Substitutions in a nanobody designed against ferrous iron transport protein A

The target was ferrous iron transport protein A from Eubacteriales, with the sequence: MLKLNECAIGGRYVVDSVQVDEGITRRLEALGVNEGTPVNILNKKGSGSVIIKVRGTRLALGKRLSDGITVREEHGV

The starting nanobody, numbered sequentially along its chain, was: QVQLVESGGGLVQAGGSLRLSCTASGRTSNIYAMAWFRQAPGKEREFLATVYWSSGSTYYMDSVKGRFTISRDKGKNTVYLQMDSLKPEDTAVYYCTANVRGRGYVSYWGQGTQVTVSS

Predicted structure:
């Protein structure tokens, strides 16, 4: 189990949990960031921000959000 | 520690092709993926493509999909980037990376190879 900011740039992972405040969780789910969803890591910034691609959409997640999302390696990669 | 050495860069006319190579040495047993980035003058470093080491599956950014092909040779610990239909906009220093599993992932970087595409 990895935090989003511990992932390799260019890596492919699956969202395991989203442990942030309920209102933020609903917004992330509406954008496709929910348990079981594949994500690709496009970039990481020194600030702790992570840029991901999920369901064809590019998202920039700040440190607080990226610290609250855990993933696992996608099976079979 | 993993060391990466890129080669194959150079000067090429627009529409031409180049093949970049990058060989990993050192503690290479836990490589998860190898990838290519580039950085043009005055721009941020741009992720281009990755190949996942065990499966051989690939992922491409839209900007290079269809023109660039990433591949690997596990026996030589080498990743390649075949670049076709090159444009002046592809002019950049190209970097190879290796992403290695540990407590998390550690990224190792090569020193880069210059690709210059003239019109």
């Amino acid at each position: 189990m990895l935090k989003l900011n511990e992932c390799a740039i260019g890596g492919r992972y699956v969202v395991d949990s989203v442990q942030v405040d309920e209102g933020i969780t609903r917004r992330l789910e509406a954008l496709g960031v929910n348990e079981g969803t594949p994500v690709n890591i496009l970039n990481k910034k020194g600030s702790g921000s992570v840029i991901i691609k999920v369901r064809g959409t590019r998202l920039a997640l700040g440190k607080r959000l990226s610290d609250g999302i855990t993933v696992r390696e996608e099976h079979g990669v | 520690q993993v060391q990466l050495v890129e080669s194959g860069g150079g000067l090429v006319q627009a529409g031409g092709s180049l093949r970049l190579s990058c060989t990993a040495s050192g503690r290479t047993s836990n490589i998860y993926a190898m990838a290519w980035f580039r950085q043009a003058p005055g721009k941020e470093r741009e992720f281009l493509a990755t190949v996942y080491w065990s499966s051989g599956s690939t992922y491409y950014m839209d900007s290079v999909k269809g023109r660039f092909t990433i591949s690997r040779d596990k026996g030589k610990n080498t990743v390649y980037l075949q670049m076709d239909s090159l444009k002046p906009e592809d002019t950049a220093v190209y970097y190879c990376t290796a992403n290695v599993r540990g407590r998390g992932y550690v990224s190792y970087w090569g020193q880069g190879t210059q690709v210059t595409v003239s019109s």

All structures and effects on binding reported here came from computation rather than experiment.

The first design carried Tyr105Lys in the binder's CDR3, where the tyrosine had packed against target Leu2, Ala8, Tyr13 and Glu73 and formed a hydrogen bond with Glu73. With this substitution, the predicted association with the target deteriorated sharply. No reliable pose emerged. Although lysine could in principle pair with Glu73, its flexible chain was probably a poor replacement for a broad ring among the nonpolar groups of the other residues.

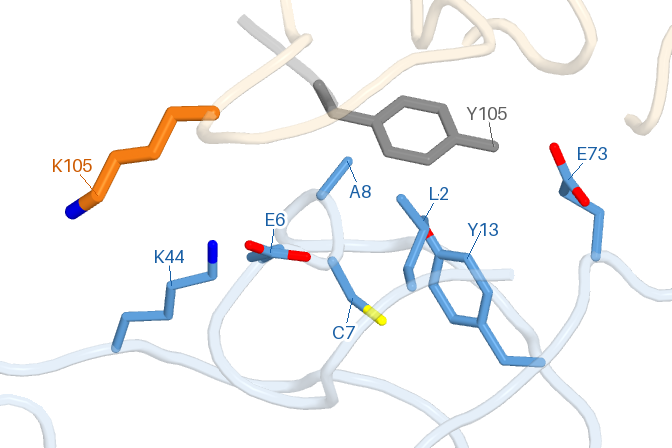
Tyr105Lys near target Leu2, Ala8, Tyr13 and Glu73, with the old side chain in gray, the new one in orange and the target's residues in blue. Each close-up shows one of several predicted models, with close polar atoms joined by dashes; the discussion ignores those that don't recur across predictions.

The next design, again made from the starting sequence, replaced the same ring with arginine (Tyr105Arg). The binder was then predicted to bind much less readily, and it could not be placed on the target with confidence. Arginine offers a flat end group as well as a positive charge, but apparently neither made up for the aromatic packing.

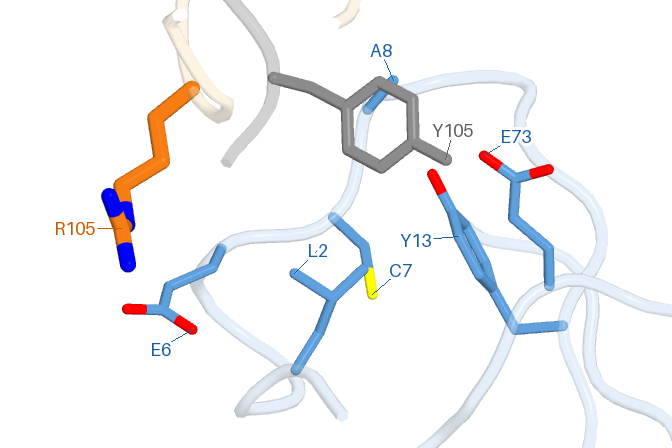
Tyr105Arg, laid onto the earlier design's pose, near target Leu2, Ala8, Tyr13 and Glu73.

In CDR2, Tyr52Arg replaced a residue that had hydrogen-bonded to the backbone of target Gly10 and lain against Gly11, Arg12 and Val77. This substitution was a large setback for predicted binding, and the pose became uncertain. Glycines leave the target's backbone exposed, and a flat ring probably covered that surface better than arginine could.

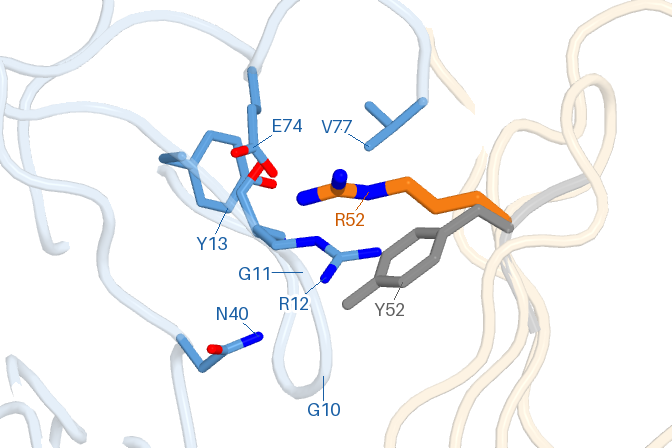
Tyr52Arg, laid onto the earlier design's pose, near target Gly10, Gly11, Arg12 and Val77.

Tyr59Ser shortened a CDR2 side chain that had rested on target Asn40. Against the best design so far, still the starting one, it was predicted to make a much poorer binder. The model gave no dependable arrangement of the two proteins. Serine kept a hydroxyl group but presumably lacked the surface and reach that the ring had brought to this target strand.

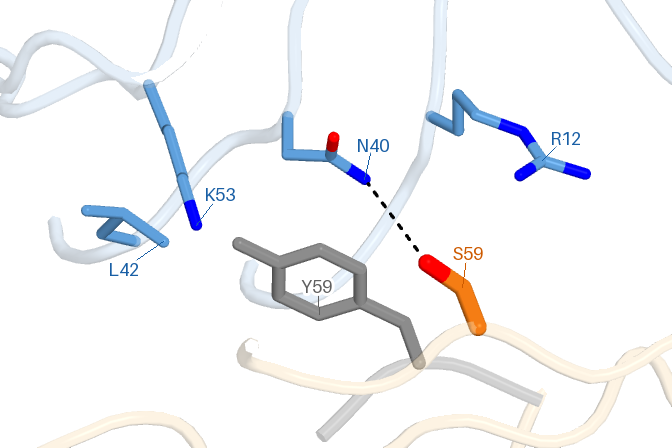
Tyr59Ser near target Arg12, Asn40, Leu42 and Lys53.

Tyr105Asp put a short acid in place of the CDR3 ring that had contacted target Leu2, Ala8, Tyr13 and Glu73. The computed association weakened greatly, and no trustworthy pose was found. As with the basic replacements, loss of the ring was the likely cause, perhaps compounded here by repulsion from Glu73.

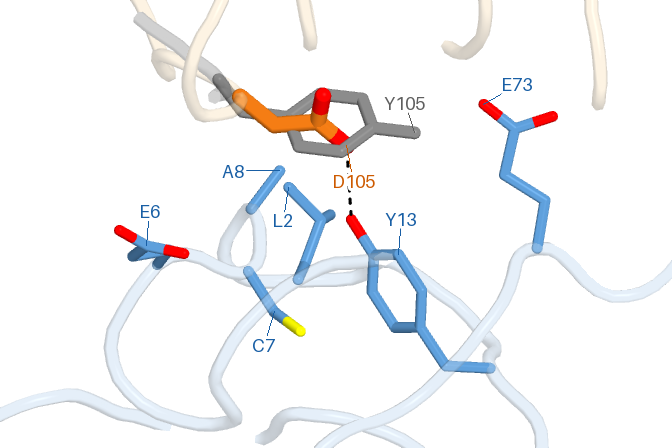
Tyr105Asp near target Leu2, Ala8, Tyr13 and Glu73.

Tyr105Ser exchanged that tyrosine, with its packing and its hydrogen bond to target Glu73, for a small uncharged residue. This binder was expected to engage the target far less readily, and its placement was unresolved. Because a neutral side chain fared badly too, unsuitable charge could not alone explain the results at this position. The common factor was the missing tyrosine.

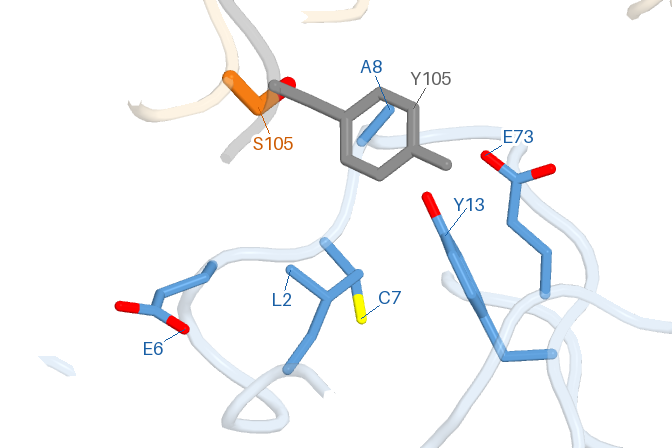
Tyr105Ser, laid onto the earlier design's pose, near target Leu2, Ala8, Tyr13 and Glu73.

Tyr52Glu introduced a negative charge where the binder's tyrosine had bonded to the backbone of target Gly10 and covered Gly11, Arg12 and Val77. It was a major setback for modelled binding and yielded no credible pose. Glutamate might have complemented Arg12, but the poor results with both signs of charge suggested that the tyrosine's shape and hydrogen bond mattered more.

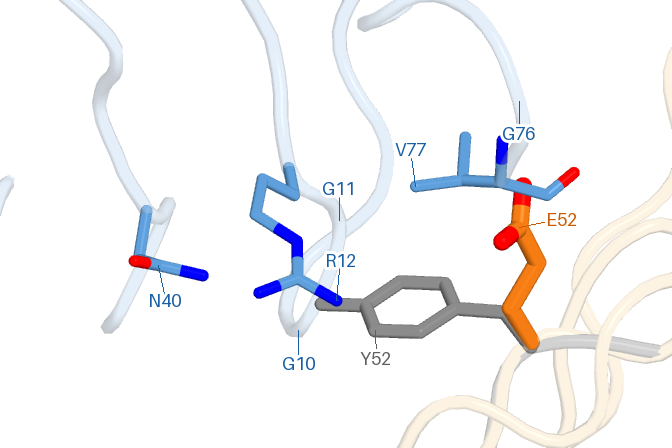
Tyr52Glu near target Gly10, Gly11, Arg12 and Val77.

Ser54Trp enlarged a CDR2 residue that had only grazed target Val77. Compared with the best design so far, the result was predicted to be a far poorer binder, with no well-defined pose. So light an original contact did not explain the size of the loss. The bulky indole may have crowded the end of the target chain or disturbed the binder's own loop.

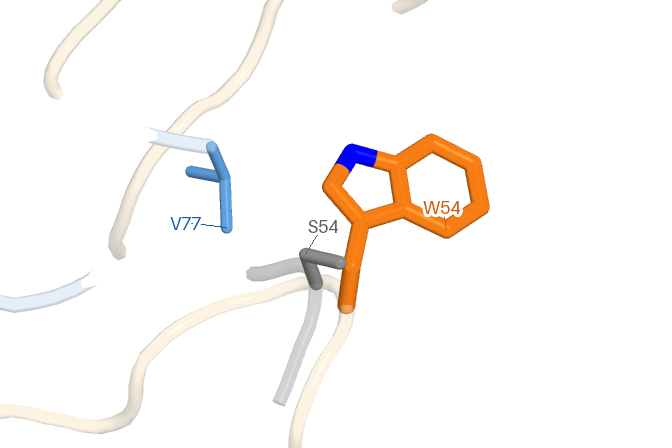
Ser54Trp near target Val77.

At the neighboring binder position, Ser55Asp replaced a serine that had packed against target Val77. With this substitution, the predicted association deteriorated severely, and the complex could not be modelled with confidence. A carboxylate is costly to shield from water and was probably a poor partner for the nonpolar valine.

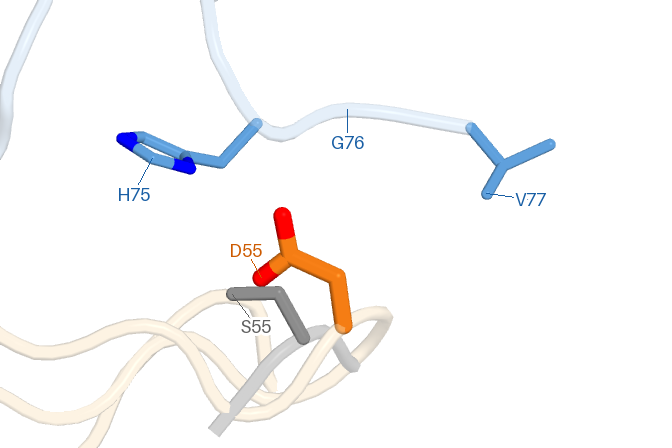
Ser55Asp near target His75, Gly76 and Val77.

Ser57Tyr added a ring at a CDR2 position that had made no consistent contact with the target. The binder was predicted to bind less readily, although the decline was smaller than in the preceding designs. Its pose was uncertain, and the contacts offered no explanation. The original sequence remained the best design so far.

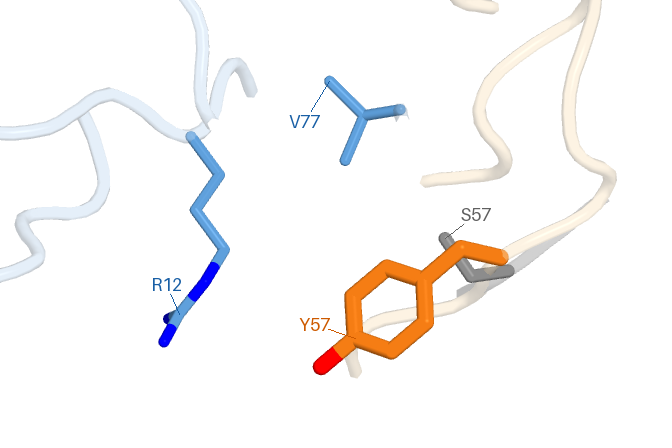
Ser57Tyr near target Arg12 and Val77.

In CDR3, Arg101Ser removed a side chain that had packed against target Glu73 and formed a salt bridge with it. The substitution was a setback for predicted binding. Ser101 made no lasting contact with the target. Binder Tyr32 also lost its packing on target Gly11, and binder Asp62 lost its salt bridge with target Lys53. Serine had neither the length nor the charge to hold Glu73, and the losses elsewhere suggested that this pairing helped to position the whole nanobody.

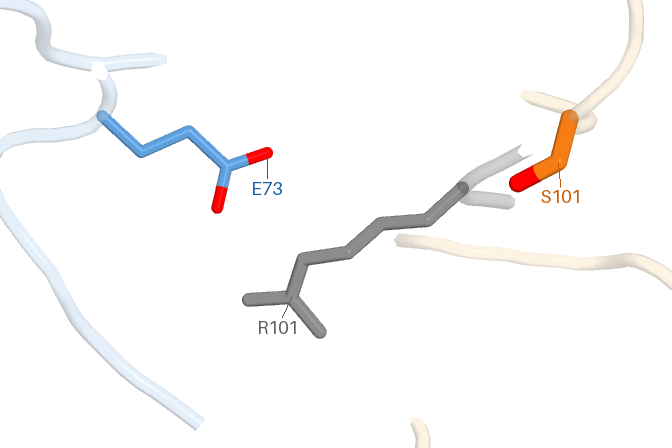
Arg101Ser near target Glu73.

Tyr52Asp placed a short acidic side chain where the CDR2 tyrosine had met target Gly10, Gly11, Arg12 and Val77. Relative to the best design so far, it was predicted to leave a much poorer binder, and no convincing pose was obtained. Like arginine and glutamate, aspartate probably could not reproduce the ring's coverage together with its hydrogen bond to the Gly10 backbone.

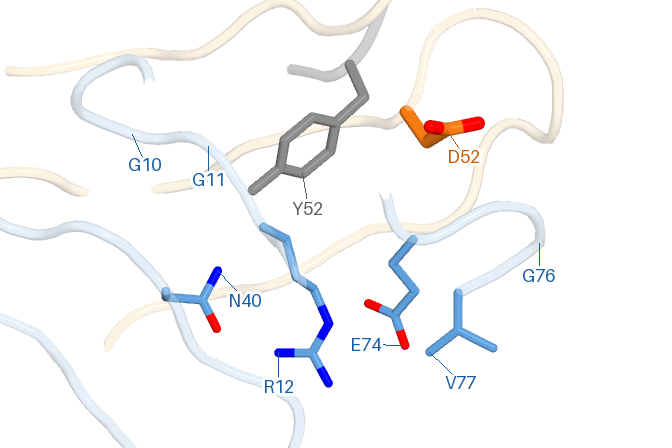
Tyr52Asp near target Gly10, Gly11, Arg12 and Val77.

In CDR1, Tyr32Glu replaced a tyrosine that had lain against target Gly11 and Glu73 and hydrogen-bonded to the backbone of Arg12. The modelled association became far weaker, with no settled pose. The substitution removed a ring and brought a negative charge toward Glu73, and either change could have been responsible.

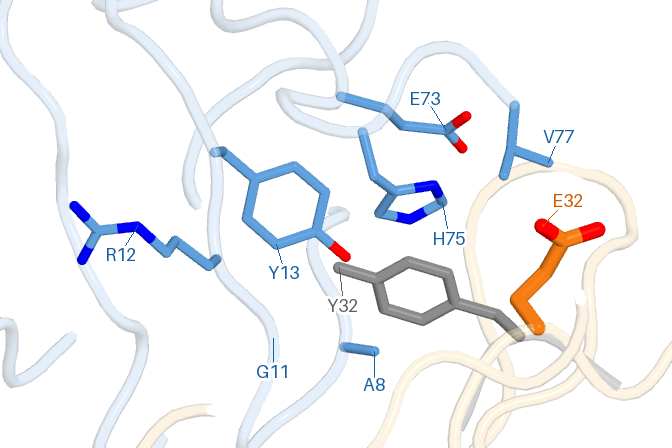
Tyr32Glu near target Gly11, Arg12 and Glu73.

Gly102Thr added a side chain in CDR3, at a position that had no regular contact with the target. The binder was now predicted to bind more readily. Thr102 made no sustained contact either, so direct interactions did not account for the gain. Threonine restricts the backbone more than glycine does and may have steadied the loop carrying Arg101 and Tyr105. This became the best design so far, and Thr102 was carried forward.

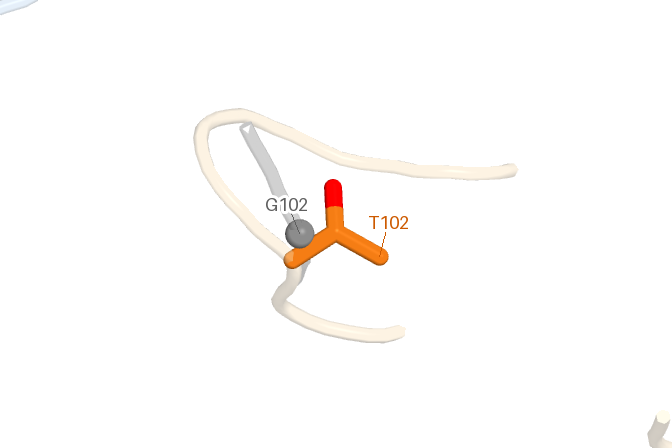
Gly102Thr, with no target residue close enough to be drawn.

On that background, Arg101Tyr replaced the binder arginine that had formed a salt bridge with target Glu73. It was a severe setback for computed binding, and the binder's position could not be established. Tyrosine is large and can donate a hydrogen bond, but like serine it carries no charge. The two results together suggested that the position needed a positive partner for Glu73.

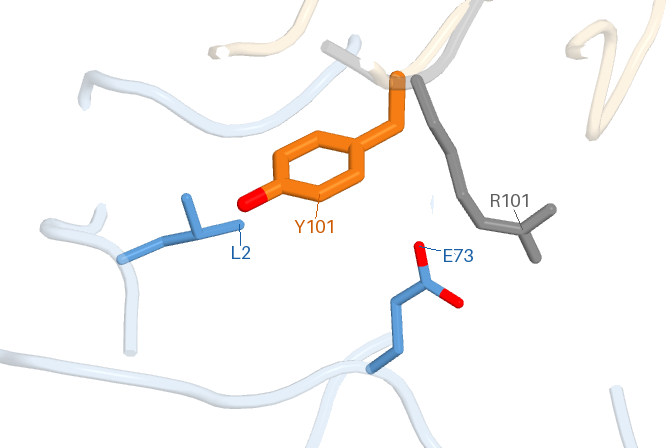
Arg101Tyr, laid onto the earlier design's pose, near target Leu2 and Glu73.

Asn99His, also made in the Thr102 design, changed a CDR3 residue that had packed against target Ala8 and hydrogen-bonded to the backbone of Ile9. Against the best design so far, it was predicted to give a better binder. His99 kept both interactions, so no new contact explained the improvement. The imidazole ring may have fitted more closely against Ala8 while preserving the hydrogen bond. His99 was carried forward alongside Thr102.

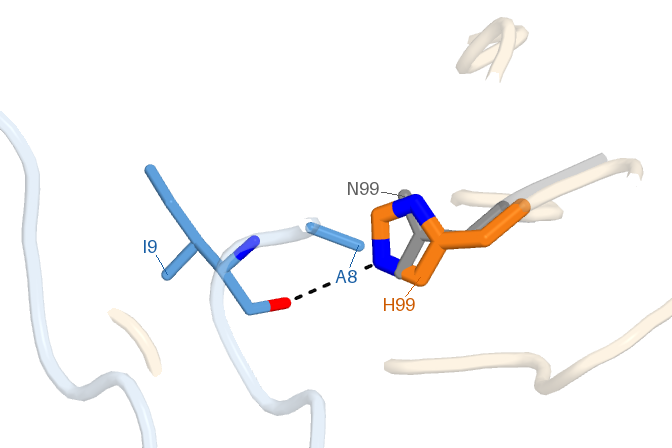
Asn99His near target Ala8 and Ile9.

Tyr59Leu was introduced into this doubly substituted binder, in which the CDR2 tyrosine had packed against target Asn40 and Leu42. The predicted association deteriorated greatly, and no reliable pose remained. Leucine might have suited Leu42, but it is shorter than tyrosine, branched and without a polar tip. Taken with the serine result, this suggested that neither a hydroxyl nor a nonpolar side chain alone could stand in for the long, flat tyrosine.

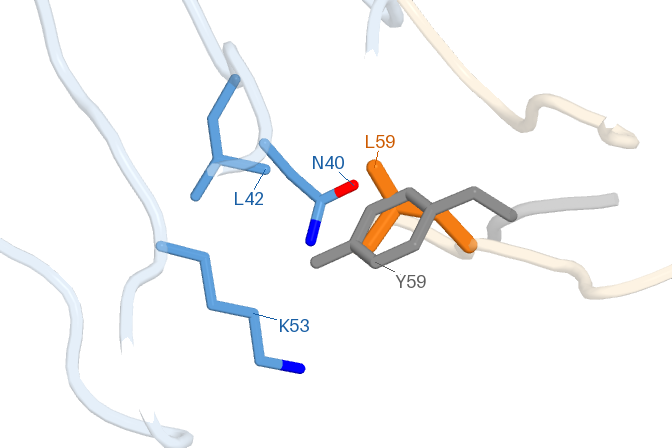
Tyr59Leu near target Asn40, Leu42 and Lys53.

The best design overall combined Gly102Thr and Asn99His. It was predicted to bind far better than the starting nanobody, although its interface was modelled with only moderate confidence. Its sequence was: QVQLVESGGGLVQAGGSLRLSCTASGRTSNIYAMAWFRQAPGKEREFLATVYWSSGSTYYMDSVKGRFTISRDKGKNTVYLQMDSLKPEDTAVYYCTAHVRTRGYVSYWGQGTQVTVSS

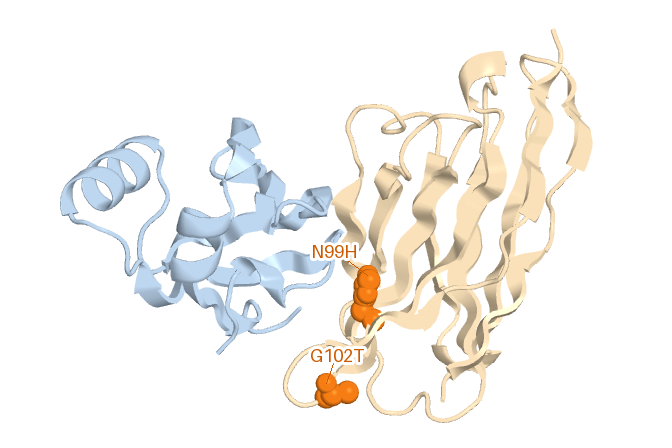
The whole final complex, with the target in pale blue, the binder in pale orange and the side chains that differ from the start as orange spheres.

Overall, the predictions favored a binder that covered the target's Ala8 to Tyr13 stretch with rings and hydrogen-bonded to its backbone. In the final model, binder His99 bonded to the backbone of target Ile9, Thr50 and Tyr52 to that of Gly10, and Tyr32 to that of Arg12. Tyr52 also formed a hydrogen bond with target Asn40. Binder Tyr105 lay against target Leu2, Ala8, Tyr13 and Glu73, and Tyr59 against Asn40 and Leu42. In the framework, Phe37 and Phe47 packed on target Ile9, Met61 touched Leu42 and Glu44 paired with Lys45, although none of these binder residues was varied.

The favored side chains were tyrosine at binder positions 32, 52, 59 and 105, arginine at 101 to pair with target Glu73, histidine at 99 and threonine at 102. The predictions argued against trading the tyrosines for charged or smaller residues, even where a complementary charge lay nearby, although other aromatic residues were not tested there. They also disfavored removing the charge at 101, adding large rings at 54 or 57, and placing an acid at 55 beside target Val77. Both predicted gains came from modest CDR3 substitutions that left the tyrosines and the Glu73 salt bridge in place.